The starting design is a nanobody (VHH) modelled against a TIGR01244 family phosphatase from Paracoccaceae. Nothing here is measured: the structures are computed, and every statement about binding is inferred from them.

Target sequence: MNIRKVASDIAVSDQLGPKDLPLVRSLGYRSVVCNRPDGESGDQPLFESVQTAAELSDIATRYLPIVSGAPTPDAIDEMRILIRELPKPILLYCRSGARSAMLVEAALAGRSDQ

Starting nanobody: EVQLVESGGGVVQPGGSLRLSCVASRITLDDLDIAWYRQTPGNQRDWLATIEDPDLISYADSVKGRFTVSRDNAKNTVYLQMNSLRPEDTALYYCRDMINMYWGQGTLVTVSS

This is the structural model for those sequences.
Amino acid sequence: MNIRKVASDIAVSDQLGPKDLPLVRSLGYRSVVCNRPDGESGDQPLFESVQTAAELSDIATRYLPIVSGAPTPDAIDEMRILIRELPKPILLYCRSGARSAMLVEAALAGRSDQ
Amino acid sequence: EVQLVESGGGVVQPGGSLRLSCVASRITLDDLDIAWYRQTPGNQRDWLATIEDPDLISYADSVKGRFTVSRDNAKNTVYLQMNSLRPEDTALYYCRDMINMYWGQGTLVTVSS
Repeated sequence: MNIRKVASDIAVSDQLGPKDLPLVRSLGYRSVVCNRPDGESGDQPLFESVQTAAELSDIATRYLPIVSGAPTPDAIDEMRILIRELPKPILLYCRSGARSAMLVEAALAGRSDQ
Repeated sequence: EVQLVESGGGVVQPGGSLRLSCVASRITLDDLDIAWYRQTPGNQRDWLATIEDPDLISYADSVKGRFTVSRDNAKNTVYLQMNSLRPEDTALYYCRDMINMYWGQGTLVTVSS
């Protein structure tokens, strides 16, 4: 589990498993966003398994899969809503965190520095 | 801290090919996801391609079929093979560490008659 900050109150990581969620909570994260589509790899935990473990650890979850490449305009719009509404700090993940980082960067890029 | 150095830029005629290299220092590229971007003067950097793992490579529609990304872990290098180059491909080309969000310095590609 390789967590790194990409913005104030927002971090990204590689793939999370259900067993990681107690540690994620102890690090202070209050929300997890899954950006990895289920079924991308045979050894990949299902989002539902991560969601169930997050609920036990008092972590809000959202599923916003990014299939590959740059995030779509719709995904960027949804991520802007999630950044506004989710309890912070927010941890996003995909396979490596790269797609999650691109998504957050795109979601923040169209905004005036306020 | 990762340092990325692009090389292989130059002047080429339309229809020609170039291969760009992105070499990392201080960390191995097999632990990193690398993306290629390009930038023309006065514009934002445009995403072109990402290699997350040998099995997960994605391309922007504008370069799909013409550009190919590959990784040589023995040389700690990611390549961008650019074929069927057009004048509109003229730009400063960057590789980017998508794990740590660091940019390389850029290498200039000029496609002209």

Residues are numbered sequentially along each chain, not by an antibody scheme. The binder's D33 in CDR1 and E52 and D53 in CDR2 form salt bridges with the target's R95. Binder S58 and framework W47 lie against the target loop from S68 to A70, with W47 also reaching target M102. In CDR3, M98 and M101 rest on a target helix at A98, A101 and M102, R96 pairs with target E105, and I99 meets target R4 and S96.

All mutations are in the binder. Each trial is built on and compared with the reference, the best design so far, which at first is the starting design.

## Trial 1

Would the D53Y+I99A variant be a stronger or a weaker candidate for binding the target?

Result: Weaker, by prediction. In CDR2, tyrosine gives up D53's salt bridge with target R95 and finds no lasting partner. In CDR3, I99 lies against target R4 and S96 and hydrogen-bonds to R4 through the backbone, whereas the small alanine only grazes R4. Either loss could be responsible, and the reference stays.

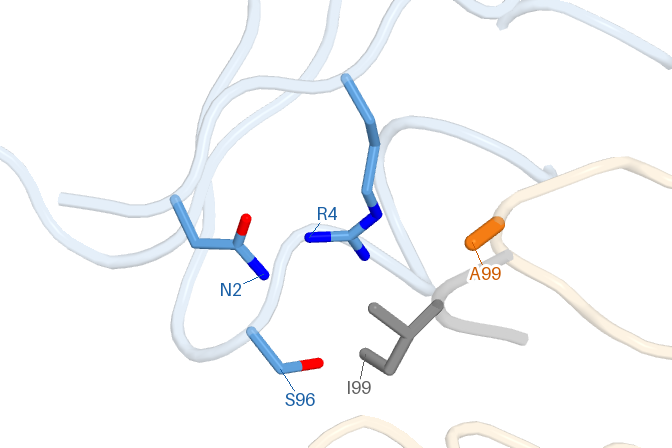
I99A near target N2, R4 and S96, with the old side chain in gray, the new one in orange and target residues in blue. Each close-up shows one of several predicted models, with close polar atoms joined by dashes; only those that persist from model to model count as bonds in the text.

## Trial 2

What does E52K do to binding?

Result: It is predicted to impair binding severely. E52, in CDR2, forms salt bridges with target R95 and R99, plus a backbone hydrogen bond to R95. With lysine, the binder has no reliable placement on the target. Putting a positive charge beside two arginines probably turns attraction into repulsion.

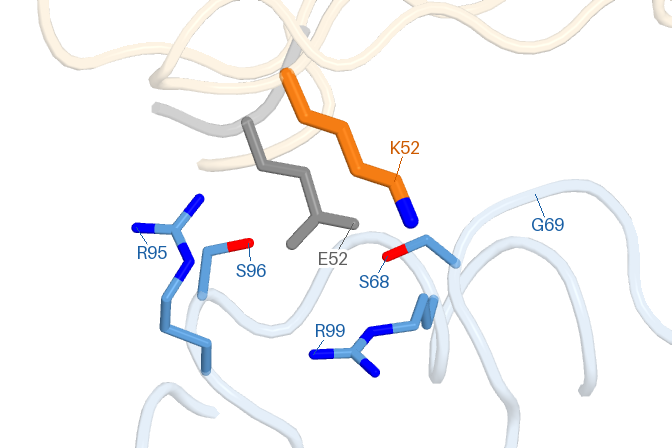
E52K near target R95, S96 and R99.

## Trial 3

Does L56I+R96Y help or harm binding?

Result: It harms predicted binding badly. L56 in CDR2 only brushes target E40, R95 and R99, while R96 in CDR3 makes a salt bridge with target E105 that tyrosine cannot reproduce. The variant's position on the target is uncertain. The missing charge is a plausible cause, but the two mutations are not tested separately.

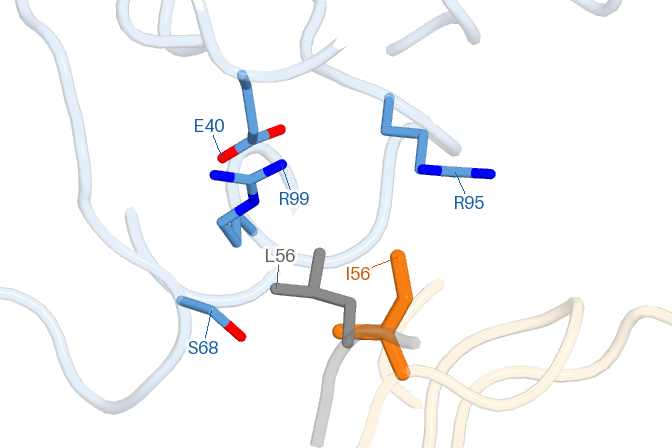
L56I near target E40, R95 and R99.

## Trial 4

Is M101N affinity-enhancing, affinity-reducing or affinity-neutral?

Result: Affinity-reducing, in the prediction. M101 in CDR3 rests on A101 of the target helix. Asparagine makes no consistent contact, and the binder's M98 also loses its hold on target A98. A short, polar side chain seems a poor partner for this nonpolar patch.

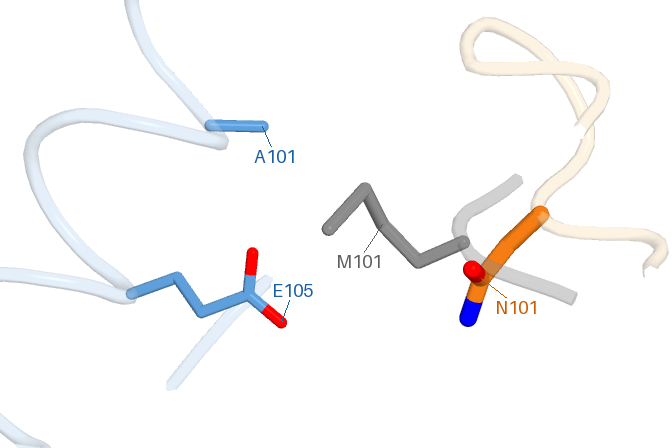
M101N near target A101 and E105.

## Trial 5

Would E52Y+I99Q make a stronger or a weaker candidate?

Result: A far weaker one, as modelled. Tyrosine removes the CDR2 charge that pairs with target R95 and R99, while glutamine puts a polar group where I99 of CDR3 meets target R4 and S96. No dependable binding arrangement emerges. This fits a need for an acid at position 52, though both mutations may contribute.

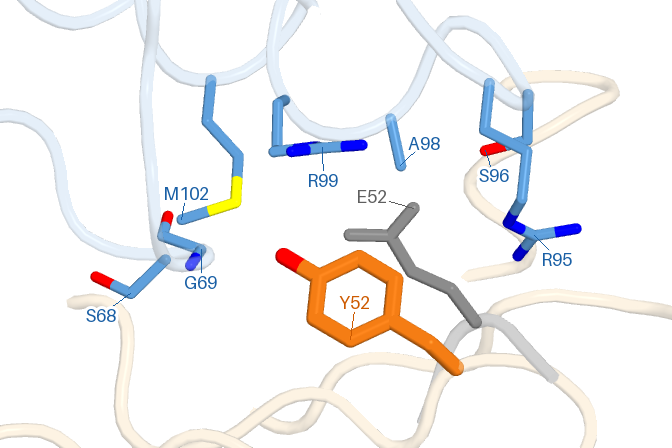
E52Y near target R95, R99 and M102.

## Trial 6

What effect does M98Y have on binding?

Result: It is expected to impair binding. M98 in CDR3 sits against target A98 and M102. Tyrosine keeps both, reaches target A101 and adds a backbone hydrogen bond to target R4, so the contacts do not explain the decline. Touching more of the target does not guarantee a better design.

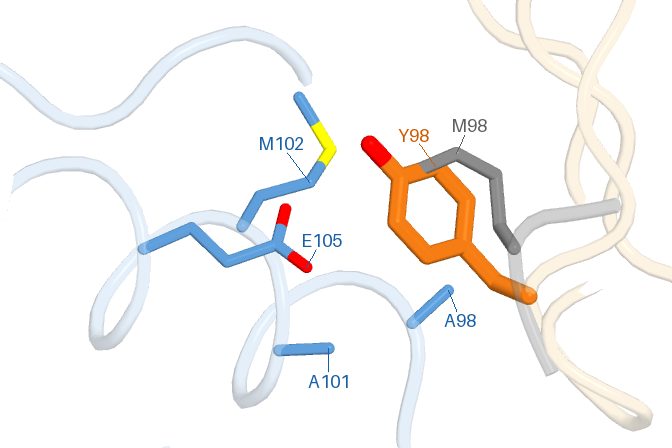
M98Y near target A98, A101, M102 and E105.

## Trial 7

Is S58Y a help or a harm to binding?

Result: A help, according to the prediction. S58 in CDR2 touches target S68 and hydrogen-bonds to the backbone of target G69. Tyrosine gives up that bond but lies against both residues. Glycine leaves the backbone exposed, and a flat ring may cover it well enough to outweigh the lost bond. The S58Y variant becomes the reference.

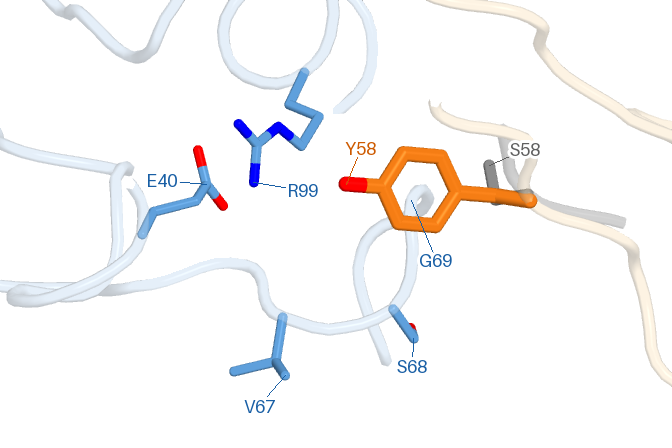
S58Y near target V67, S68 and G69.

## Trial 8

How would you categorise I99V: affinity-enhancing, affinity-reducing or affinity-neutral?

Result: Affinity-reducing, as computed. In the reference, I99 of CDR3 makes a backbone hydrogen bond to target R4, but valine only just reaches that residue. Valine has the same backbone and one carbon fewer, which suggests that the side chain helps seat the loop where the bond can form.

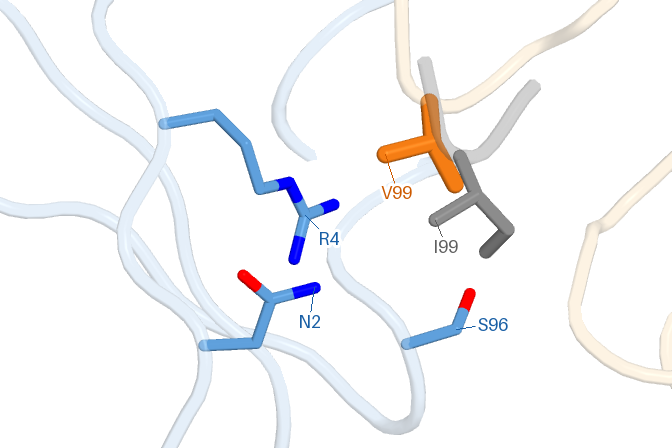
I99V near target N2, R4 and S96.

## Trial 9

Is the D33T+R96A variant a stronger or a weaker candidate?

Result: It is predicted to be much weaker. D33 in CDR1 forms a salt bridge with target R95 and a hydrogen bond to target S96, and the binder's R96 in CDR3 pairs with target E105. Both replacements are uncharged, and the binder no longer settles convincingly on the target. Removing two charge pairs is a likely reason, though the share of each is unknown.

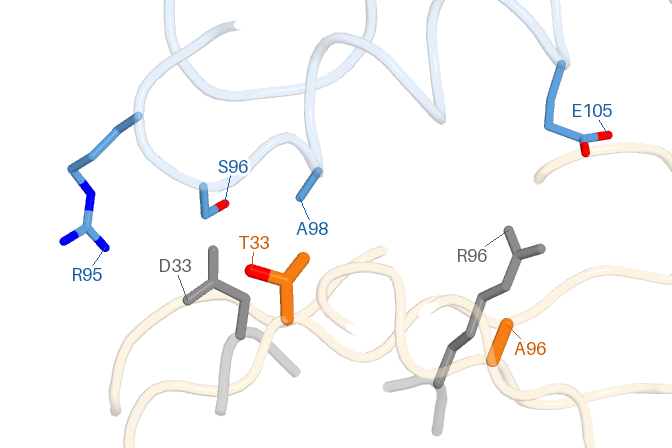
D33T+R96A near target R95, S96, A98 and E105.

## Trial 10

What does Y58F+R96Q do to binding?

Result: It sharply impairs predicted binding. Phenylalanine retains the CDR2 ring that covers target S68 and G69, dropping only the hydroxyl. Glutamine in CDR3 is polar but lacks the charge for a salt bridge with target E105. The modelled complex is too uncertain to read contacts from, and the pair cannot show whether phenylalanine alone would be tolerated.

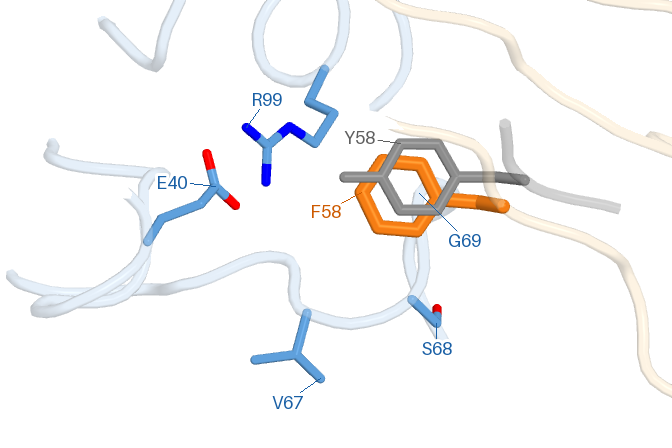
Y58F near target V67, S68 and G69.

## Trial 11

Does Y58R+M101E help or harm?

Result: It does great harm to modelled binding, and no trustworthy placement is found. Arginine replaces the CDR2 ring on target S68 and G69, in the vicinity of the positive target R99. Glutamate replaces the CDR3 methionine on target A101, near the negative target E105. Each could bring like charges together, but neither is tested alone.

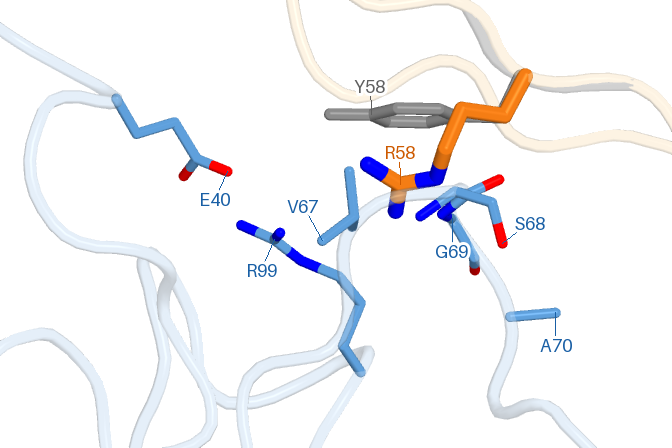
Y58R, with the variant laid onto the earlier design's pose, near target S68, G69 and R99.

## Trial 12

Is I34M+D55G affinity-enhancing, affinity-reducing or affinity-neutral?

Result: Affinity-enhancing, by prediction. Neither position 34 in CDR1 nor position 55 in CDR2 makes lasting contact with the target, before or after, and the binder's E52 even loses its salt bridge with target R99. The contacts do not account for the gain. Altered internal packing or a freer CDR2 backbone might, but that is conjecture. Both mutations join S58Y in the new reference.

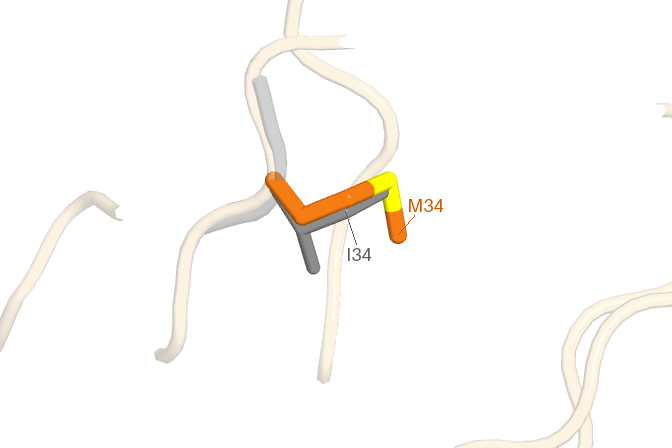
I34M, with no target residue close enough to be drawn.

## Trial 13

Would Y58S+R96Y be a stronger or a weaker candidate?

Result: Far weaker, the prediction says, with no clear position on the target. Serine takes the CDR2 ring off target S68 and G69, undoing the mutation from trial 7, and tyrosine removes the CDR3 charge that faces target E105. Since the starting design sits on the target with S58, suspicion falls on R96Y, although it is never tested by itself.

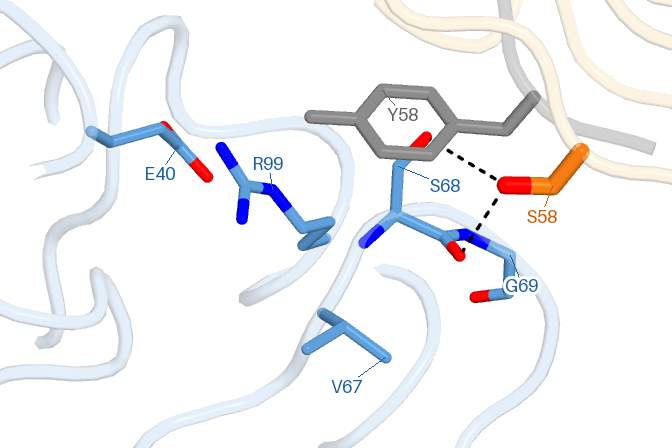
Y58S near target V67, S68 and G69.

## Trial 14

How does I99Q affect binding?

Result: It impairs predicted binding, though less than the pair in trial 5 did against its own reference. Glutamine keeps the backbone hydrogen bond from CDR3 to target R4, so the contacts offer no explanation. Taken with valine's result, this suggests that both the size and the nonpolar character of isoleucine matter.

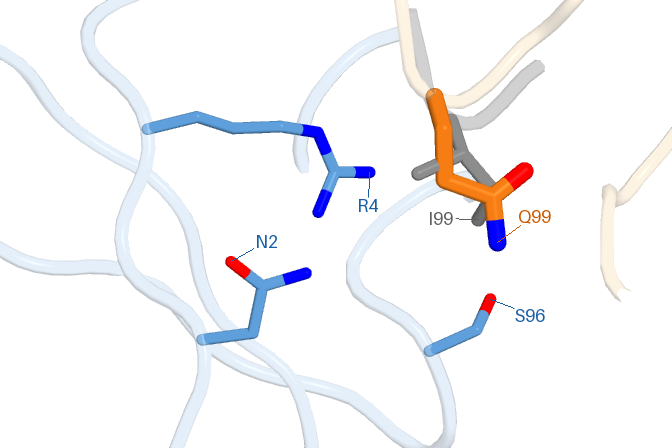
I99Q near target N2, R4 and S96.

## Trial 15

Does P54N+M101L help or harm binding?

Result: It helps, as modelled. Position 54 in CDR2 only skims target R95 with either residue, and leucine in CDR3 rests on target A101 as methionine does. Nearby, the binder's D53 exchanges a backbone hydrogen bond to R95 for a salt bridge, M98 regains target A98, and I99 regains target S96. Both loops may be seated better, but neither mutation can take the credit alone. The two are carried into the reference.

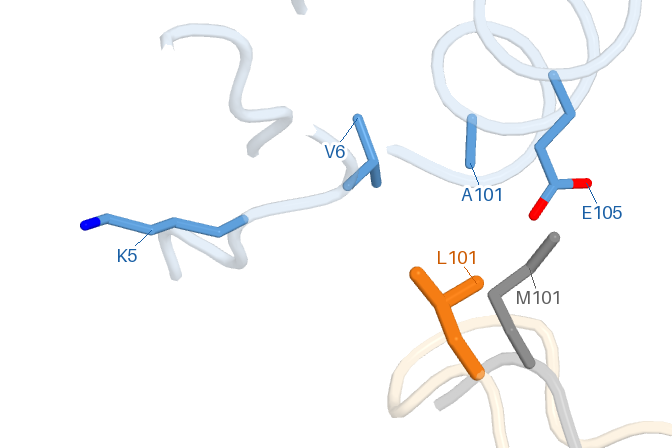
M101L near target K5, V6, A101 and E105.

## Trial 16

Which describes Y58L+I99W: affinity-enhancing, affinity-reducing or affinity-neutral?

Result: Strongly affinity-reducing, in the prediction. Leucine in CDR2 makes only glancing contact with target S68 and G69, which tyrosine covers. Tryptophan in CDR3 keeps isoleucine's contact with target S96 and backbone bond to target R4, and also reaches target N2 and D14. The lost ring at 58, the added bulk at 99, or both may be at fault. The reference is unchanged.

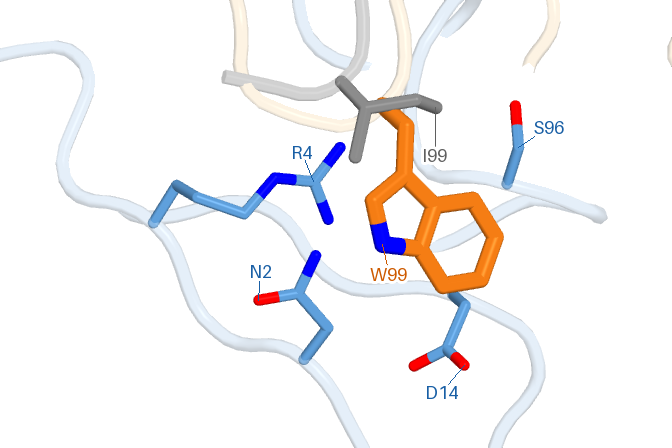
I99W near target N2, R4, D14 and S96.

## The final design

The best design is the one from trial 15, carrying I34M+P54N+D55G+S58Y+M101L. It is predicted to bind far better than the starting design, and its interface is modelled with confidence.

Final sequence: EVQLVESGGGVVQPGGSLRLSCVASRITLDDLDMAWYRQTPGNQRDWLATIEDNGLIYYADSVKGRFTVSRDNAKNTVYLQMNSLRPEDTALYYCRDMINLYWGQGTLVTVSS

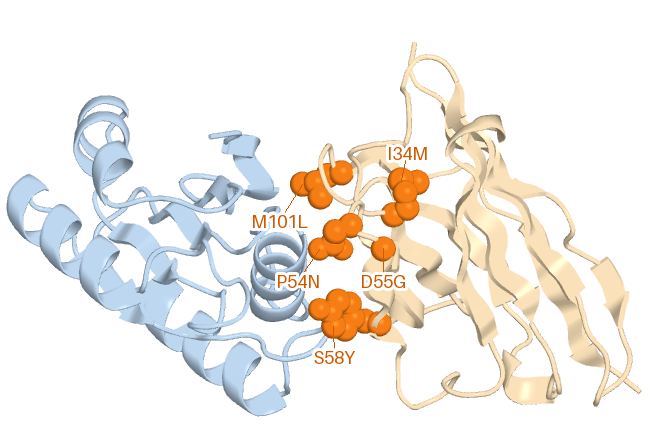
The whole final complex, with the target in pale blue, the binder in pale orange and the side chains that differ from the start as orange spheres.

## What the target wants

The predictions favor a binder that meets the target's charges with opposite ones. Acids at binder positions 33, 52 and 53 surround target R95, with the clearest evidence for E52. Arginine at binder position 96 pairs with target E105, and every variant lacking it fares far worse, though each carries a second mutation.

Between these charges, the predictions favor close-fitting aromatic and nonpolar side chains. Tyrosine at 58 and the untested W47 cover the target loop from S68 to A70. Methionine at 98 and leucine or methionine at 101 lie on the target helix, and isoleucine at 99 sits by target R4 and S96. M34, N54 and G55 arrive in favorable pairs, but their individual roles are unknown.

The predictions argue against a positive charge at 52, an uncharged residue at 96, polar side chains at 99 or 101, trimming I99, and enlarging M98 to tyrosine, even though that adds contacts.